The target was the carrier domain of tyrocidine synthase 2 from Brevibacillus parabrevis: APTTELEQKLVAIWEQILGVSPIGIQDHFFTLGGHSLKAIQLISRIQKECQADVPLRVLFEQPTIQALAAYVEGGE

The starting binder was a nanobody (VHH): QGQLVESGGGLVQPGGSLRLSCADAGDNFSKYAMAWYRQAPGKERELVARIDTDGRTAYADFVKGRFTISRDNAKSTLYLQMNSLKPEDTAMYYCAREVWITPSLVEMYWGQGTRVTVSA

Computed backbone of the complex, before any changes:
Amino acid sequence: APTTELEQKLVAIWEQILGVSPIGIQDHFFTLGGHSLKAIQLISRIQKECQADVPLRVLFEQPTIQALAAYVEGGE
Amino acid sequence: QGQLVESGGGLVQPGGSLRLSCADAGDNFSKYAMAWYRQAPGKERELVARIDTDGRTAYADFVKGRFTISRDNAKSTLYLQMNSLKPEDTAMYYCAREVWITPSLVEMYWGQGTRVTVSA
């Protein structure tokens, strides 16, 4: 379950981009119907709604909400 | 890696029901998350429903409560109960097993599919 405001925002963004629910923070983007075009859309939405720049490589290397939230907050 | 064999597809009228089955001939069925995908002519394959090893489920928004994914680990079988079928549900339906190559890299192992046709 999401435990931070950022994680909650990311769950909402993922559900909108993927069209799938519910989404857990340890679920992998690519097992929920994700692909490269949706990944690009996701990064753009995170920039807009969370004011955070996430390189596309980070999503492909660590494709979970938990990992993305940690990157944004801690600068992985 | 066992073969995945789907069954239960067919022709049905709008509002009807079908139950899809996916038999997994491989070992360790209970250790894999499983999913149903579908592909209509001219469209990309899309996730319909996913069930993990603990039984947690996720559904595509277009399902809207009409489909239920389930698994029977004793029979090594995945199911999709499809109710209130609509013409737009017409597609080839595929069973998929998630195969983790690394902690961050998953590959999907696919069955051959079963056809569902919904028409008046």
């Amino acid at each position: 379950a999401p435990t931070t405001e950022l994680e909650q925002k990311l769950v909402a963004i993922w559900e909108q981009i993927l069209g799938v629910s519910p989404i857990g923070i340890q679920d992998h983007f690519f097992t929920l119907g994700g692909h490269s075009l949706k990944a690009i859309q996701l990064i753009s939405r995170i920039q807009k709604e969370c004011q955070a720049d996430v390189p596309l490589r980070v999503l492909f290397e660590q494709p979970t909400i938990q990992a993305l939230a940690a990157y944004v907050e801690g600068g992985e | 890696q066992g073969q995945l064999v789907e069954s239960g597809g067919g022709l049905v009228q709008p509002g009807g029901s079908l139950r899809l089955s996916c038999a997994d001939a491989g070992d360790n069925f209970s250790k894999y998350a499983m999913a149903w995908y579908r592909q209509a002519p001219g469209k990309e394959r899309e996730l319909v429903a996913r069930i993990d090893t603990d039984g947690r489920t996720a559904y595509a928004d277009f399902v809207k409560g009409r489909f239920t994914i389930s698994r029977d680990n004793a029979k090594s079988t995945l199911y999709l109960q499809m109710n209130s079928l609509k013409p737009e549900d017409t597609a080839m339906y595929y069973c998929a097993r998630e195969v983790w190559i690394t902690p961050s890299l998953v590959e999907m192992y696919w069955g051959q599919g079963t056809r569902v046709t919904v028409s008046a």

Residues are numbered sequentially along each chain, not by an antibody scheme. All structures and binding effects described here were predicted, not measured.

The site combined loops and helices. In the binder's CDR2, Arg56 formed a salt bridge with target Asp27, and Tyr59 paired its backbone with target Ser21. In the framework, Asp61 made a backbone hydrogen bond to target Gly19, and Leu47 lay against target Val20 and Leu32. Binder Arg50 and CDR3 residues Glu98, Trp100 and Val106 surrounded target Thr31. Trp100 also met target His28, while binder Ser104 hydrogen-bonded to the backbone of target Glu61.

Each mutant was made from, and compared with, the best design so far, called the template.

## Mutant 1: Arg56Ala

The Arg56Ala variant was predicted to bind far less avidly than the template. Alanine removed the positive charge that had paired CDR2 with target Asp27. The mutant could not be placed reliably on the target, so blaming the lost salt bridge is an inference. Arg56 stayed.

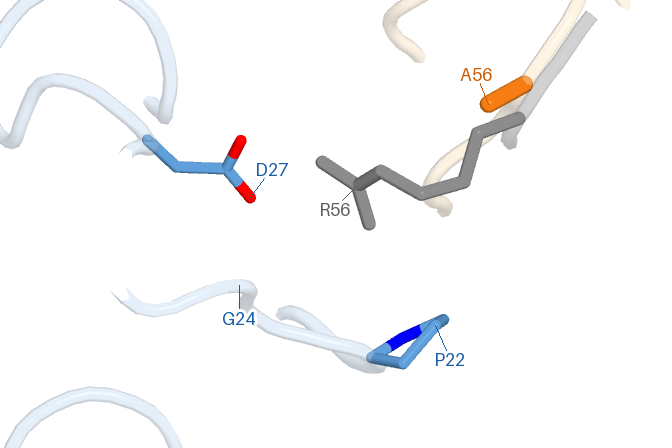
Arg56Ala is shown with the old side chain in gray, the new one in orange, and target Pro22, Gly24 and Asp27 in blue. Throughout, dashed lines are the polar contacts of just the one model drawn; only those that persist from model to model count as bonds in the text.

## Mutant 2: Thr57Val

Next came Thr57Val in CDR2, modelled as about as tight a binder as the template. Swapping a hydroxyl for a methyl left the residue only grazing target Pro22, as before. Elsewhere, binder Val106 gained packing against target His28, while Trp100 lost its packing against target Thr31. Threonine was retained.

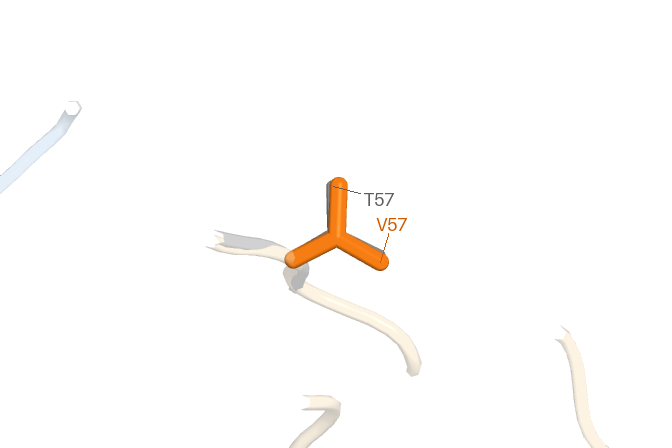
Thr57Val is shown with no target residue near enough to draw.

## Mutant 3: Ala58Val

For Ala58Val, the predicted binding outlook was positive. This CDR2 alanine had only brushed target Val20, Ser21 and Pro22, whereas valine packed against Val20, Ser21 and Leu32. Its branched side chain probably covered this largely hydrophobic patch more fully. Binder Arg56 also gained a hydrogen bond to the backbone of target Pro22, although Leu47 lost its packing against target Val20. This mutant became the template.

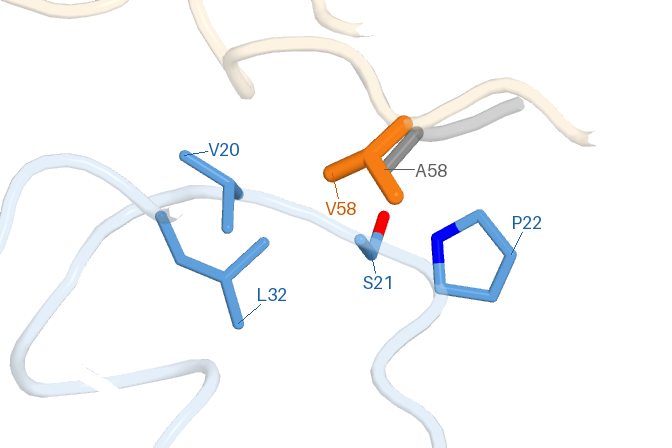
Ala58Val is shown with target Val20, Ser21, Pro22 and Leu32.

## Mutant 4: Ser104Ala

With Ser104Ala included, the binder was expected to track the template closely. In this template, the CDR3 serine only skimmed target His28, Glu61 and Pro63. Alanine rested against Glu61 and hydrogen-bonded through its backbone to His28. Two losses may have offset this: the hydrogen bonds from binder Glu44 to target His35 and from binder Arg56 to target Pro22. The replacement was not kept.

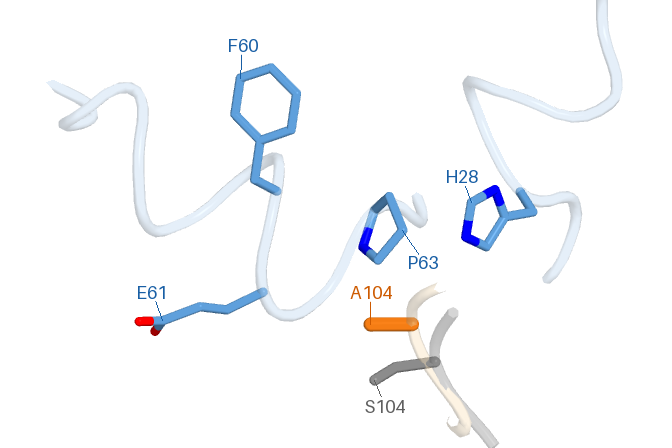
Ser104Ala is shown with target His28, Phe60, Glu61 and Pro63.

## Mutant 5: Tyr59Glu

The Tyr59Glu variant was predicted to bind about as well as the template. Both residues made the same backbone-to-backbone hydrogen bond with target Ser21, which probably explains why such a different side chain was tolerated. Binder Lys64 gained a hydrogen bond to Ser21, while binder Glu44 and Arg56 lost theirs to target His35 and Pro22, respectively. Tyrosine stayed.

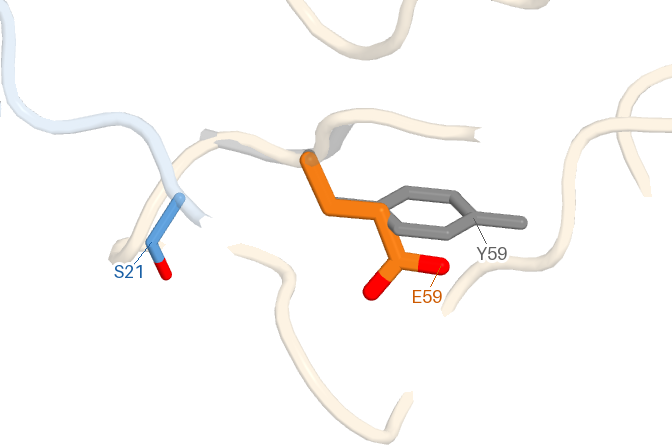
Tyr59Glu is shown with target Ser21.

## Mutant 6: Thr57Leu

Thr57Leu yielded a binder computed to be about as tight as the template. Despite its size, leucine reached target Pro22 as faintly as threonine had. Binder Ser104 gained hydrogen bonds with target His28 and Glu61, and Val106 settled against His28, but Trp100 stopped packing against target Thr31. The template was unchanged.

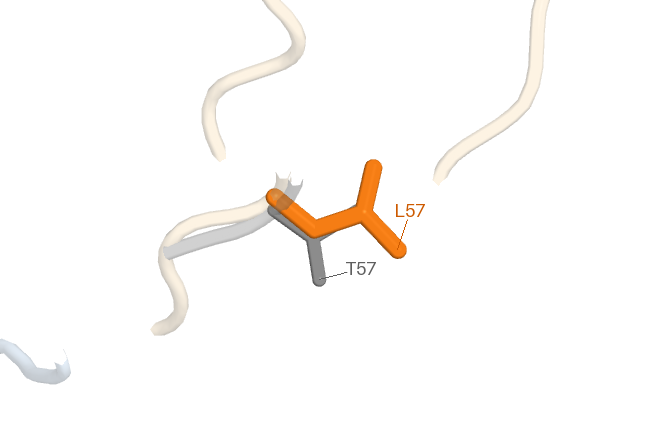
Thr57Leu is shown with no target residue within drawing distance.

## Mutant 7: Trp100Phe

The computed binding outlook for Trp100Phe was favorable. Phenylalanine lay against target His28 and Thr31, just as tryptophan had. The smaller ring may have fitted this CDR3 position more comfortably, but the contacts alone did not explain the gain. Phe100 joined Val58 in the template.

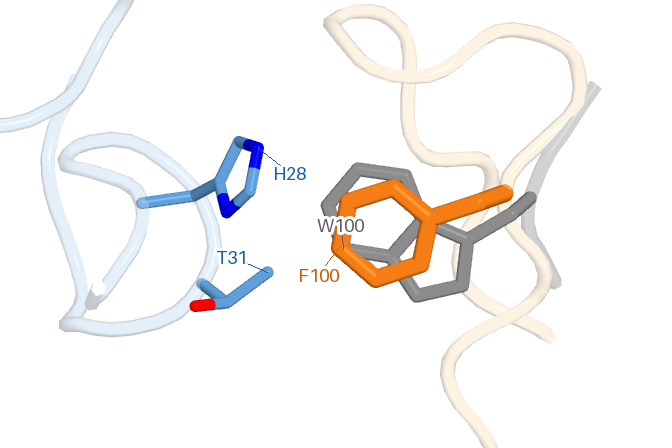
Trp100Phe is shown with target His28 and Thr31.

## Mutant 8: Ser104Ala

Carrying Ser104Ala alongside Phe100, the binder was expected to perform much like the template. Here serine had hydrogen-bonded to the backbone of target Glu61. Alanine, lacking the hydroxyl, instead contacted target Pro63 and bonded through its own backbone to target His28, while binder Lys64 gained a hydrogen bond to target Ser21. The exchange appeared even, and serine remained.

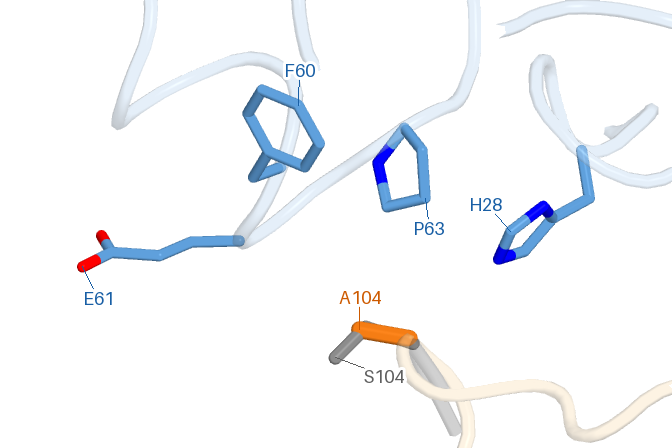
Ser104Ala is shown beside target His28, Phe60, Glu61 and Pro63.

## Mutant 9: Arg56Val

The Arg56Val variant was predicted to bind much more weakly than the template. Arginine had supplied both the salt bridge to target Asp27 and a hydrogen bond to the backbone of target Pro22. Valine made no lasting contact with the target, presumably because a short, nonpolar side chain offers neither reach nor charge. It was discarded.

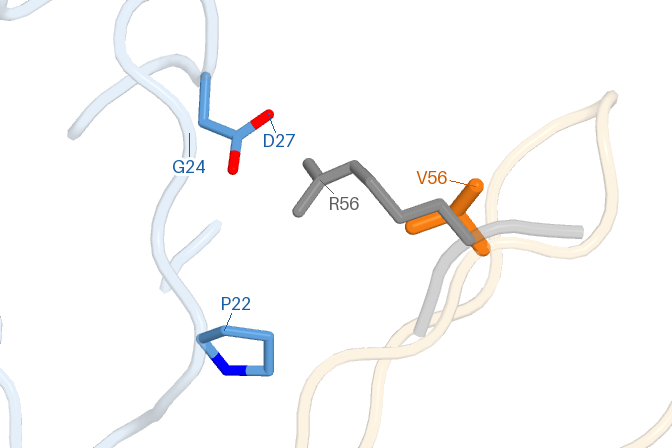
Arg56Val is shown with target Pro22, Gly24 and Asp27.

## Mutant 10: Arg56Tyr

When Arg56Tyr was evaluated, the modelled binder was far looser than the template. No dependable binding arrangement emerged, leaving tyrosine's contacts unknown. Tyrosine is large and can donate a hydrogen bond, but it is uncharged, which suggested that bulk and polarity could not replace arginine's links to target Asp27 and Pro22. Arginine was kept.

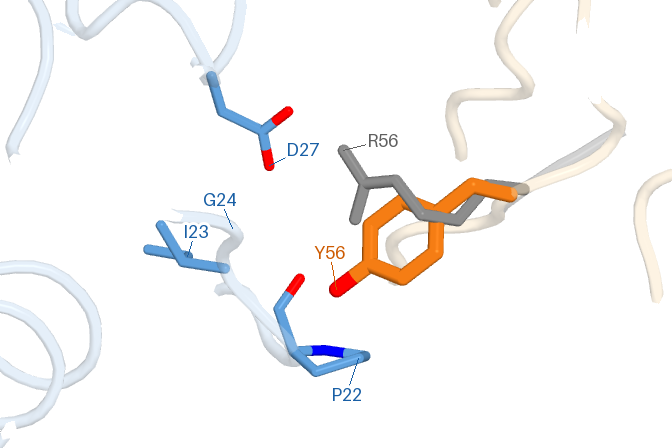
Arg56Tyr is shown with target Pro22, Ile23, Gly24 and Asp27.

## Mutant 11: Met108Phe

For Met108Phe in CDR3, the modelled binding outlook was positive. Methionine had made no consistent target contact, while phenylalanine lightly touched target Phe30 and Thr31. So faint a contact did not fully explain the gain, though the more rigid side chain may also have steadied the loop. Phe108 was carried forward with Val58 and Phe100.

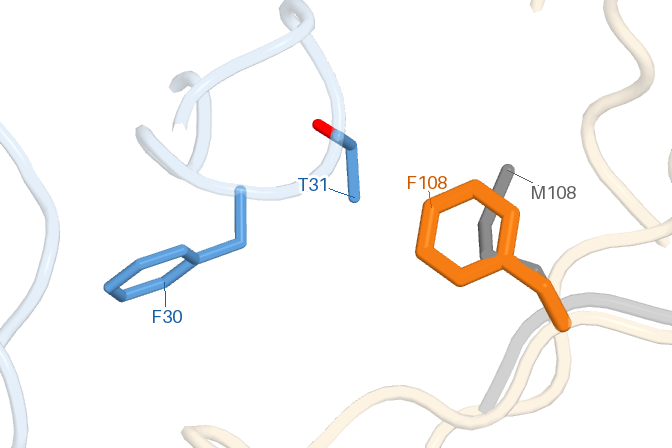
Met108Phe is shown with target Phe30 and Thr31.

## Mutant 12: Ser104Ala

With Ser104Ala added after Phe108, predicted binding stayed level with the template. Serine and alanine both rested against target Pro63, suggesting that the hydroxyl contributed little. The replacement was left out.

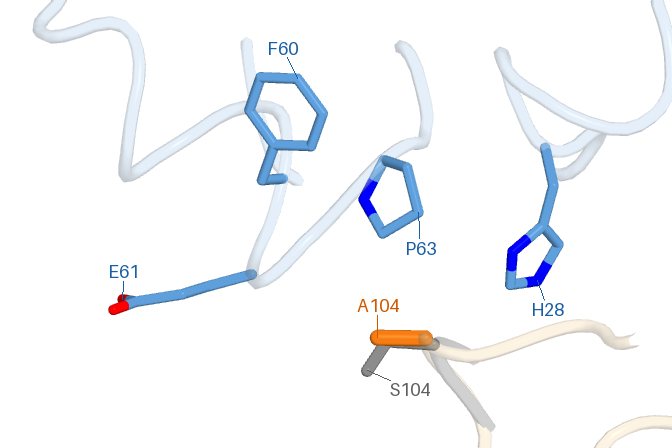
Ser104Ala is shown near target His28, Phe60, Glu61 and Pro63.

## Mutant 13: Val58Leu

The Val58Leu variant was expected to bind about as avidly as the template. Leucine preserved valine's packing against target Val20, Ser21 and Leu32 and also reached Ile23. The added contact brought no evident benefit, perhaps because valine already covered the useful part of the patch. Valine stayed.

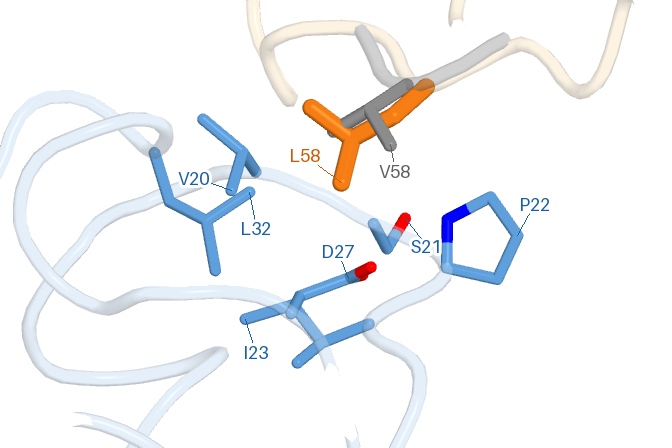
Val58Leu is shown with target Val20, Ser21, Pro22, Ile23, Asp27 and Leu32.

## Mutant 14: Val106Leu

Val106Leu produced a binder computed to be looser than the template. This CDR3 valine had packed against target Thr31, and leucine extended that contact to His28 and Phe30. However, binder Ser104 lost its packing against target Pro63, so the extra bulk may have displaced the loop. Touching more residues did not mean a better fit, and leucine was rejected.

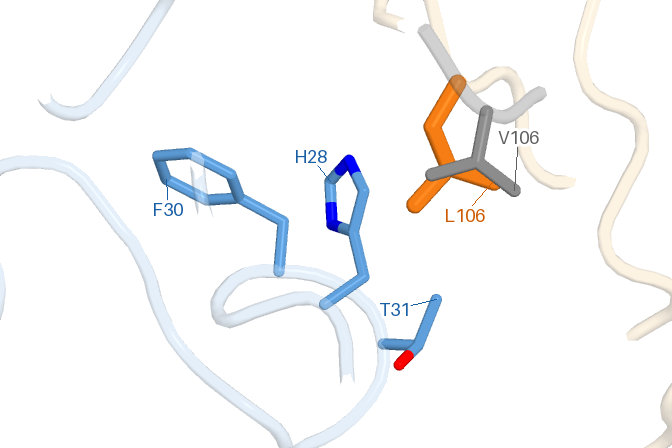
Val106Leu is shown with target His28, Phe30 and Thr31.

## Mutant 15: Pro103Ser

The predicted binding outlook for Pro103Ser was neutral. The backbone of this CDR3 proline had hydrogen-bonded to target His28, which serine only grazed. Neighboring binder Ser104 took up a backbone hydrogen bond to His28 and packed against target Glu61, plausibly compensating. Proline was retained.

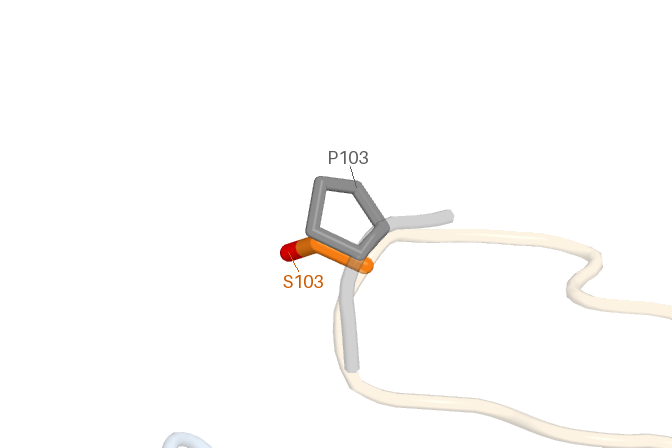
Pro103Ser is shown with no target residue close enough to draw.

## The final design

The best design combined Ala58Val, Trp100Phe and Met108Phe: QGQLVESGGGLVQPGGSLRLSCADAGDNFSKYAMAWYRQAPGKERELVARIDTDGRTVYADFVKGRFTISRDNAKSTLYLQMNSLKPEDTAMYYCAREVFITPSLVEFYWGQGTRVTVSA

It was predicted to bind far better than the starting nanobody, and its interface was modelled with confidence.

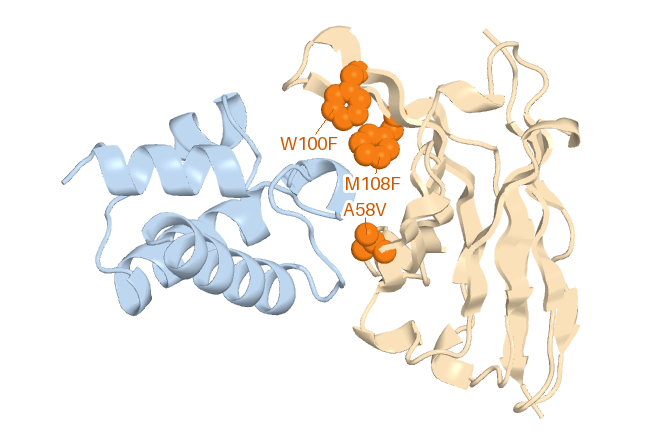
The final complex is shown with the target in pale blue, the binder in pale orange and the replaced side chains as orange spheres.

Above all, the predictions favored arginine at binder position 56, facing target Asp27 and the Pro22 backbone. They also favored valine or leucine at 58 against target Val20 and Leu32, phenylalanine at 100 against target His28 and Thr31, and phenylalanine at 108 near target Phe30. Backbone hydrogen bonds from binder positions 59, 61 and 103, and packing by Leu47, Arg50, Glu98, Ser104 and Val106, completed the interface.

The replacements tried at 57, 59, 103 and 104 made little predicted difference. The changes to avoid, by these predictions, were an uncharged side chain at 56 and the enlargement of Val106 to leucine beside target Thr31.